# Fitting a helical minibinder to a Pseudomonas SH3 domain-containing protein

Our target was an SH3 domain-containing protein from Pseudomonas: MTRIVCGLFALLGWPWPAFAEDCAALDARAKAANWHNPWIGEVAGQDRAHFHSAPSAACRIHGKFIIPGDRVSIYSEYDGWSQIMYLAGDEEDAGVWVRSERLRVISRPDEGPRL

Our starting point was a 63-residue minibinder: NEEKQMYVNLFFAVLNAYAKGKMSKETALILANEIIKEAGKVSKKLAKLFEKMKEERIPIVEQ

A model of the two together, with the target as the first chain:
Amino acid sequence: MTRIVCGLFALLGWPWPAFAEDCAALDARAKAANWHNPWIGEVAGQDRAHFHSAPSAACRIHGKFIIPGDRVSIYSEYDGWSQIMYLAGDEEDAGVWVRSERLRVISRPDEGPRL
Amino acid sequence: NEEKQMYVNLFFAVLNAYAKGKMSKETALILANEIIKEAGKVSKKLAKLFEKMKEERIPIVEQ
């Protein structure tokens, strides 16, 4: 009766070829509303924190990451992701996303609102 | 890197001044464009981000 449903979950897990375009659409949608004056964050934990082109685990940018102790400027949040500028390293980037749980806010130098 | 951070601080100051009505659109566009140009000399990615922010927050034509 419901035996057909169980097979769908295991087989296709990932229609991955389309994610680059889905990532651009997600990034555009996510950046719309929430910019704030930059906070300073520091990478926490013990592992690499990977950059993503959009606020989704499926949008990881291969070979782009920061490590614990690295500092970033955080200016937006969406659905558990932080949008950052990484300006202190040789592999700088701006407008990329990192999971918010990987960042510890260490300074909020702004006053009042906002953008 | 202090120079890049200076451009971030200056750019957001312009965005804030415009958003609060403390600066005309014409002045905000002039200042934003100069900051983008100077930031681009040290970071193309930062300048690209600033350009997107300018277009979103200080639109030339809103209607």
């Amino acid at each position: 009766m419901t035996r057909i449903v169980c097979g769908l979950f295991a087989l296709l897990g990932w229609p991955w070829p389309a994610f680059a375009e889905d990532c651009a659409a997600l990034d555009a949608r996510a950046k719309a509303a929430n910019w704030h004056n930059p906070w300073i964050g520091e990478v926490a934990g013990q592992d690499r924190a990977h950059f993503h082109s959009a606020p989704s685990a499926a949008c990881r940018i291969h070979g782009k990451f920061i490590i614990p102790g690295d500092r970033v400027s955080i200016y937006s949040e969406y659905d558990g992701w932080s949008q950052i500028m990484y300006l202190a390293g040789d592999e700088e980037d701006a407008g990329v996303w990192v999971r918010s749980e990987r960042l510890r806010v260490i300074s909020r130098p702004d006053e009042g609102p906002r953008l | 890197n202090e120079e890049k951070q200076m451009y971030v601080n200056l750019f957001f100051a312009v965005l804030n001044a415009y958003a609060k009505g403390k600066m005309s659109k014409e002045t905000a566009l002039i200042l934003a464009n100069e900051i983008i140009k100077e930031a681009g000399k040290v970071s193309k990615k930062l300048a690209k981000l600033f350009e997107k922010m300018k277009e979103e927050r200080i639109p030339i034509v809103e209607q």

Picture the site. The target offered a hydrophobic patch around Trp35, Pro38, Tyr75, Met85 and Leu87, beside an acidic loop carrying Glu92. The binder laid helices 1 and 3 across it.

Every structure and outcome here was computed, and no affinity was measured. A script made each mutant by applying swaps to the best binder so far, which I'll call the template.

## The surface around target Trp35

We began with K48R+M53F on helix 3. Binder Lys48 had no steady partner, while Met53 rested on target Trp35 and Tyr75. Against the template, this mutant likely lost on binding. Phe53 kept both partners, but the binder let go of target Leu115, and its Ser43 lost a hydrogen bond to target Glu92. Perhaps the stiffer ring disturbed the fit.

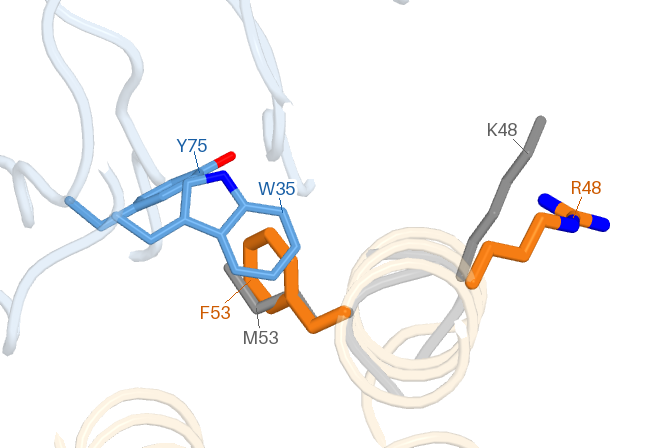
K48R+M53F near target Trp35 and Tyr75, with old side chains gray, new ones orange and target residues blue. Here and below, any dashes link polar atoms that lie close in one sampled model; the discussion ignores those that don't recur across predictions.

E26K+M53F paired the same Met53 swap with one at binder Glu26, off the interface on helix 2. With these in the sequence, predicted affinity was lower. The binder shifted, and Phe53 touched target Trp35 but missed Tyr75, suggesting that the ring sat awkwardly in this template.

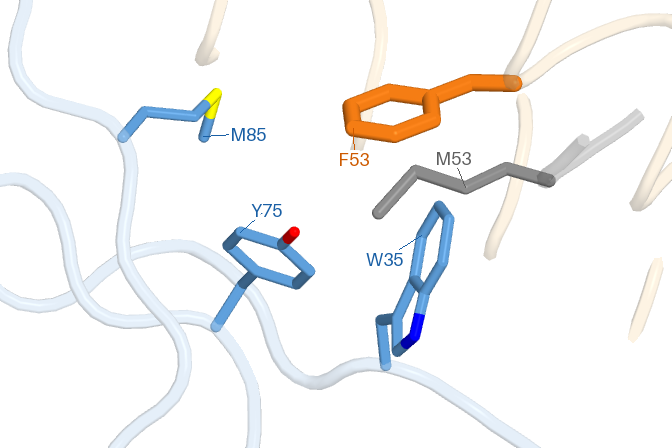
M53F with target Trp35, Tyr75 and Met85.

Q5M+L15F took us to helix 1, where Gln5 grazed target Ser73 and Leu87, and Leu15 met target Leu115. The modelled complex bound about as tightly as the template's. Met5 stayed marginal, and Phe15 added target Trp35, apparently to little effect. The template stayed.

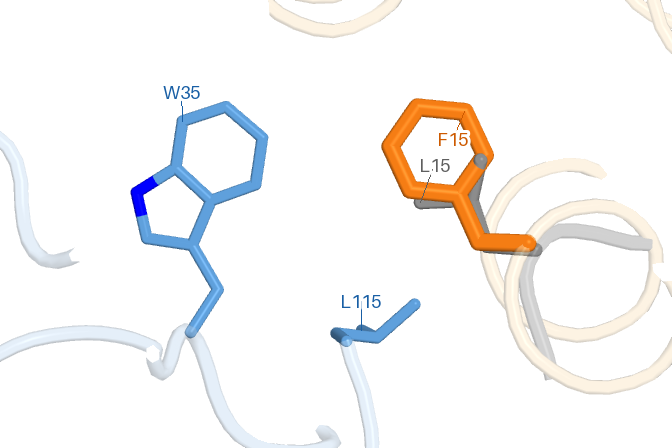
L15F with target Trp35 and Leu115.

V8W+E56L replaced binder Val8, which sat on target Met85, and Glu56, which leaned on target Trp35. The computed call: far worse. No reliable pose emerged, leaving no contacts to read. Tryptophan may have been too bulky for valine's place, though the glutamate swap could also have mattered.

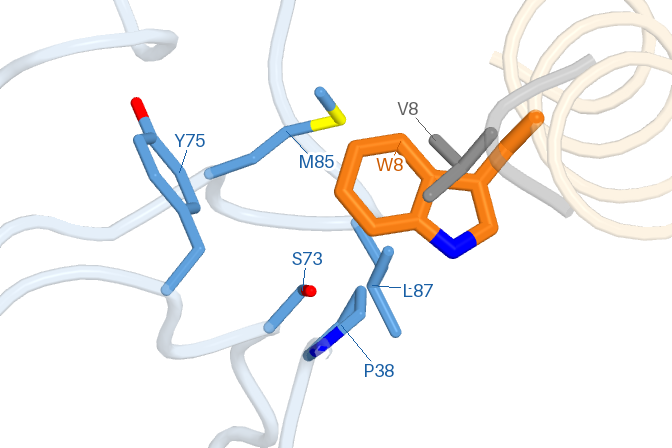
V8W with target Pro38, Ser73, Tyr75, Met85 and Leu87.

M53R+R57I changed binder Met53 and Arg57, both neighbors of target Trp35. The predicted binding call was a large loss. This mutant could not be placed with confidence either. Plausibly, a charge at position 53 was costly to bury against the target's aromatic rings.

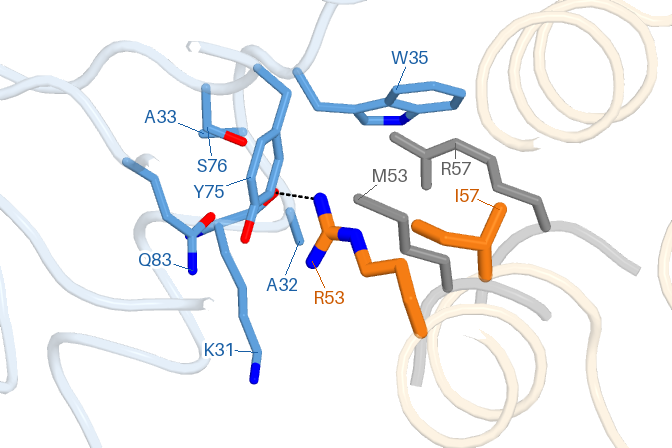
M53R+R57I with nearby target residues, including Lys31, Trp35 and Tyr75.

Next came L49F+R57M. Binder Leu49 lay across target Tyr75, Met85, Ala94 and Gly95, and Arg57 against target Trp35. Compared with the template, the pair likely lost on binding. Met57 kept its partner, but in a shifted pose Phe49 reached only target Met85 and Ala94, and binder Asn16 lost its hydrogen bond to target Asn37. The space at 49 may not have suited a ring.

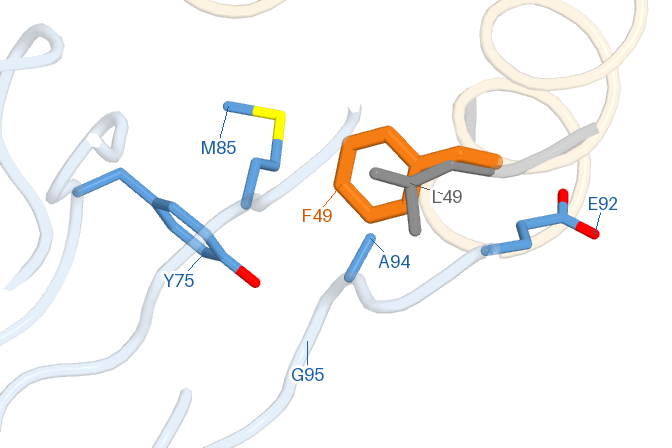
L49F with target Tyr75, Met85, Glu92, Ala94 and Gly95, the old binder laid onto the new pose.

A17E+M53H altered binder Ala17, which had no regular contact, and Met53, on target Trp35 and Tyr75. Once both swaps were in, expected affinity was much lower. The pose became uncertain. Histidine may have been too polar for that patch, but the new glutamate's effect could not be separated out.

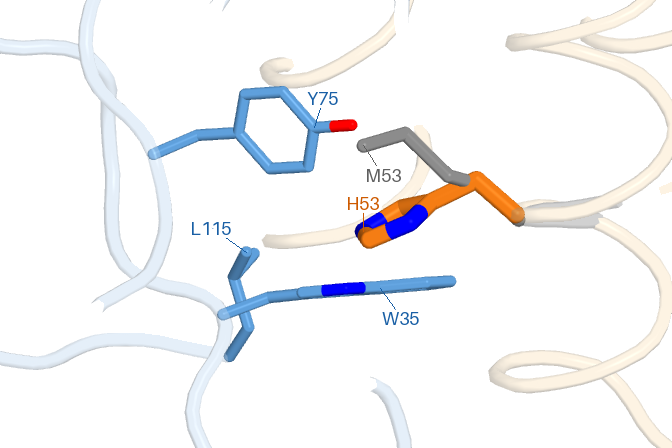
M53H with target Trp35, Tyr75 and Leu115, the mutant laid onto the earlier pose.

## Helix 1 and target Asn37

In L15Q+N16F, the outgoing leucine touched target Leu115, and the asparagine hydrogen-bonded to target Asn37. The complex was predicted to bind less tightly than the template's. Both new residues met target Trp35, and Phe16 also reached target His36. That packing probably did not repay the missing hydrogen bond and the contacts lost elsewhere.

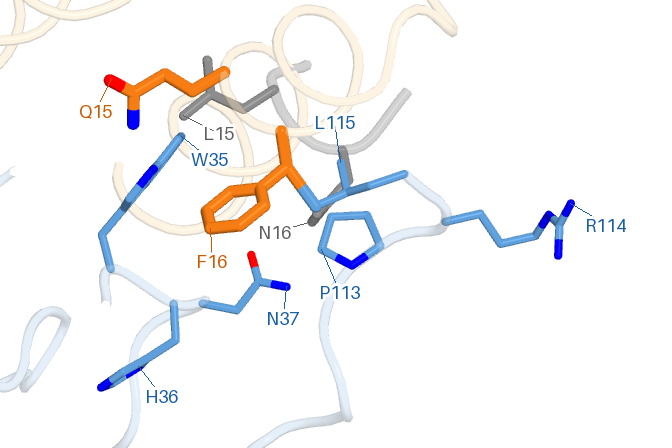
L15Q+N16F with target residues including Trp35, His36, Asn37 and Leu115.

Now consider Y7L+A13P. Neither Tyr7 nor Ala13 of the binder touched the target consistently. The predicted call: better, and this mutant became the template. Pro13 settled against target Asn37 and the pose moved away from target Leu115. Binder Lys4 gained a hydrogen bond to the backbone of target Gly89, and binder Gln5 reached target Ile40. Proline can bend a helix and may have helped reseat this one, but Leu7 could equally have altered the binder's own packing.

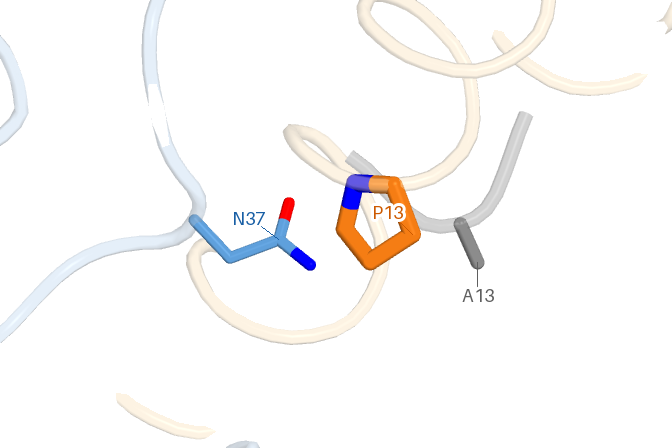
A13P with target Asn37.

## Helix 3 and target Ala94

P13A+L49M replaced the proline on target Asn37 along with binder Leu49, which by then lay on target Glu92, Asp93 and Ala94. The computed binding call was a heavy loss. Ala13 made no lasting contact, Met49 retained only target Ala94, and binder Gln5 slipped off target Leu87. Thinner packing at either swapped position could have been responsible.

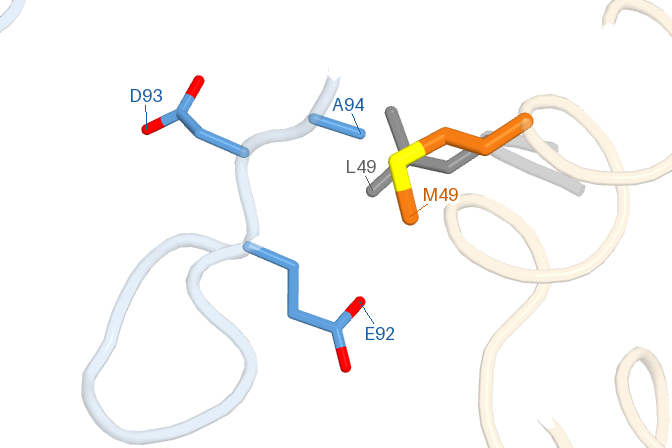
L49M with target Glu92, Asp93 and Ala94.

L49I+M53F changed that same leucine, plus binder Met53, then touching target Trp35, Tyr75 and Met85. Against the template, this pair likely won on binding, and both swaps were carried forward. Ile49 held target Glu92 and Ala94, while Phe53 kept methionine's partners and added target Ala94.

Remember that M53F had appeared in two losing mutants. The new pose, or the isoleucine one helical turn away, may have made room for the ring. The same swap can fare differently when its surroundings change.

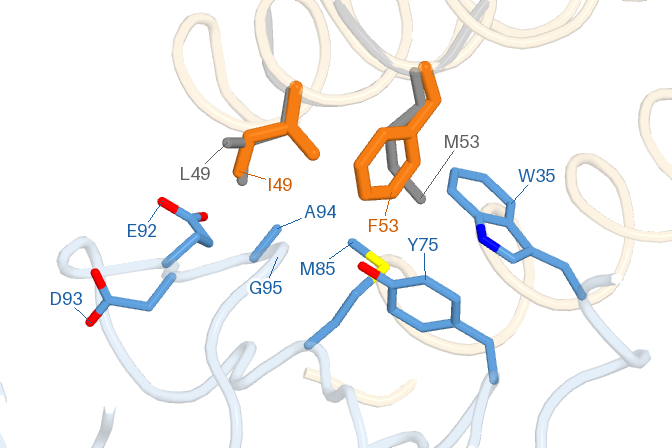
L49I+M53F with target residues including Trp35, Tyr75, Met85, Glu92 and Ala94.

## Along the target's acidic loop

Then came K4Y+E56D. Binder Lys4 formed a salt bridge with target Glu92 and hydrogen-bonded to the target backbone at Leu87 and Gly89. Binder Glu56 paired with target Lys31. With these swaps in place, predicted affinity fell sharply. Tyr4 merely rested on target Leu87, and the shorter Asp56 scarcely reached target Lys31. Losing the salt bridges and backbone bonds probably explained the drop, though we cannot apportion it between the swaps.

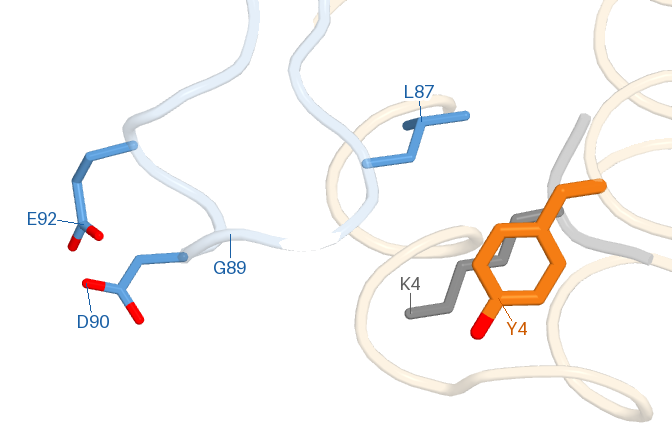
K4Y with target Leu87, Gly89, Asp90 and Glu92.

K44P+K45R involved binder Lys44, free of steady contacts, and Lys45, which lay against target Glu92 and hydrogen-bonded to its backbone. The modelled complex held about as tightly as the template's, so the template remained. Pro44 stayed off the target. Arg45 added target Glu91 and preserved the backbone bond, seemingly doing much the same job as lysine.

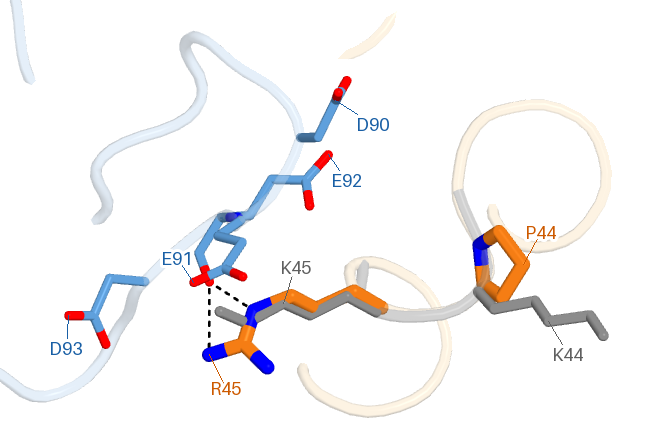
K44P+K45R with target Asp90, Glu91, Glu92 and Asp93.

T27I+K45R again replaced the lysine on target Glu92, this time with binder Thr27, outside the interface. The computed call: no real difference, and neither swap was kept. Ile27 found no partner and Arg45 behaved as before, so touching target Glu91 seemed to buy little.

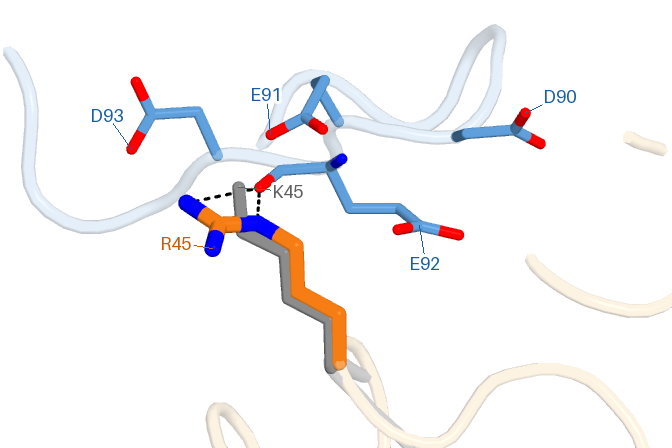
K45R with target Asp90, Glu91, Glu92 and Asp93.

N1Q+I49M changed the binder's unengaged Asn1 and its Ile49, seated on target Glu92 and Ala94. The predicted binding call was a large loss. Gln1 only brushed target Ala88, while Met49 kept isoleucine's partners and added target Met85. These contacts did not explain the result. Still, both mutants with Met49 fared very badly, hinting that a flexible chain supported this spot less well than a branched one.

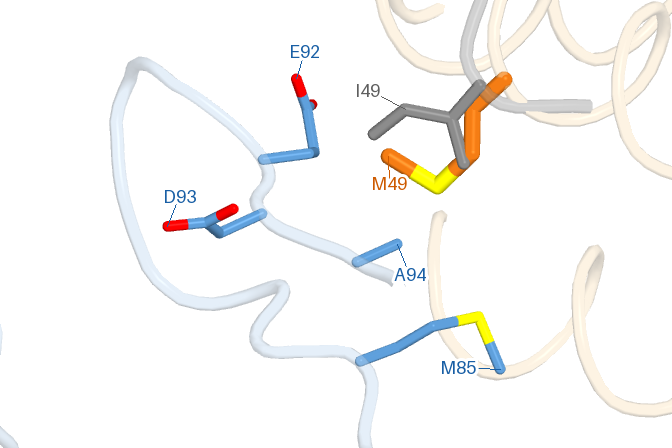
I49M with target Met85, Glu92, Asp93 and Ala94.

P13Q+K45N took binder Pro13 from target Asn37 and binder Lys45 from target Glu92. Against the template, it likely tied on binding and was not adopted. Gln13 hardly met its neighbor, while Asn45 kept the backbone bond and also hydrogen-bonded to the side chain of target Glu92. Either proline was dispensable by then, or asparagine made up for it.

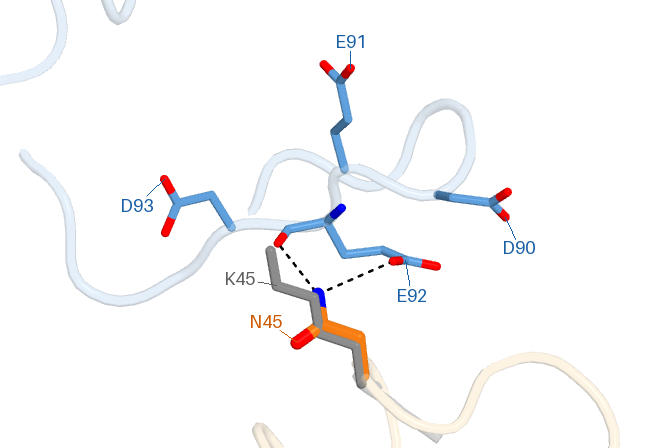
K45N with target Asp90, Glu91, Glu92 and Asp93.

I49Q+F53M replaced binder Ile49, on target Glu92 and Ala94, and binder Phe53, on target Trp35, Tyr75, Met85 and Ala94. Once these were in, expected affinity was lower. Gln49 hydrogen-bonded to the backbone of target Glu92, but Met53 missed target Ala94. The polar bond apparently did not compensate for giving up the hydrophobic pair.

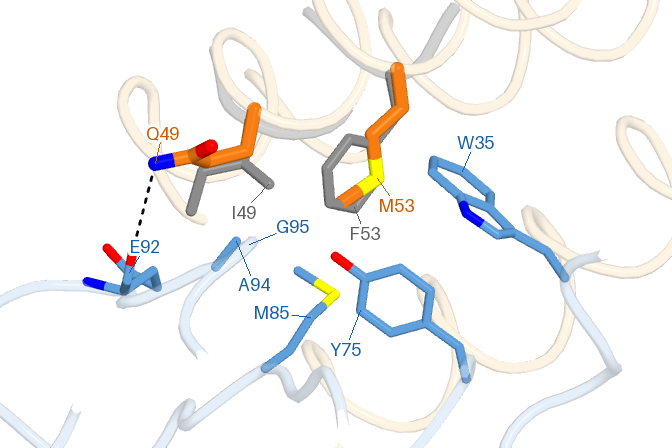
I49Q+F53M with target Trp35, Tyr75, Met85, Glu92, Ala94 and Gly95.

## The interface as a whole

The best design carried Y7L+A13P+L49I+M53F. It had a confidently modelled interface and was predicted to bind far better than the start.

Its sequence was: NEEKQMLVNLFFPVLNAYAKGKMSKETALILANEIIKEAGKVSKKLAKIFEKFKEERIPIVEQ

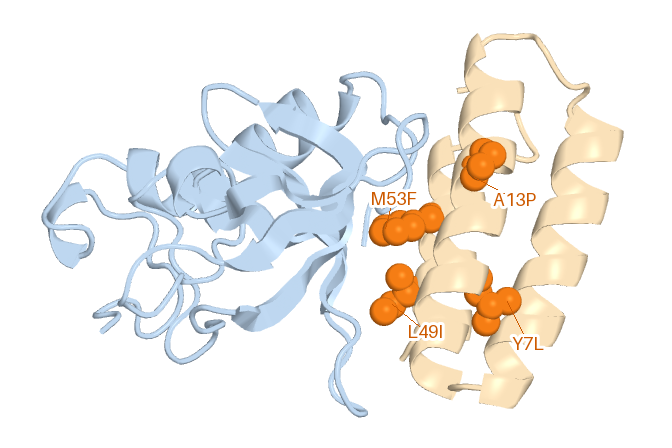
The final complex, with the target pale blue, the binder pale orange and side chains that differ from the start as orange spheres.

So what did this target want? The predictions favored a hydrophobic center, with binder Val8 on target Pro38, Met85 and Leu87, and binder Phe12 and Phe53 on target Trp35, Tyr75 and Met85. They favored a branched aliphatic residue at binder position 49, and Phe53 featured in a gain only alongside Ile49, after Y7L+A13P.

Around that center, they favored charges long enough to reach their partners: binder Lys4 for target Glu92 and the nearby backbone, and binder Glu56 for target Lys31. Binder Asn16 supplied a hydrogen bond to target Asn37, while position 45 accepted lysine, arginine or asparagine, each bonding to the target backbone.

What the predictions counseled against, bearing in mind that every swap came with a partner, was tyrosine at binder position 4, great bulk at 8, a ring at 16, methionine, phenylalanine or glutamine at 49, a charged or polar side chain at 53, and a shortened acid at 56.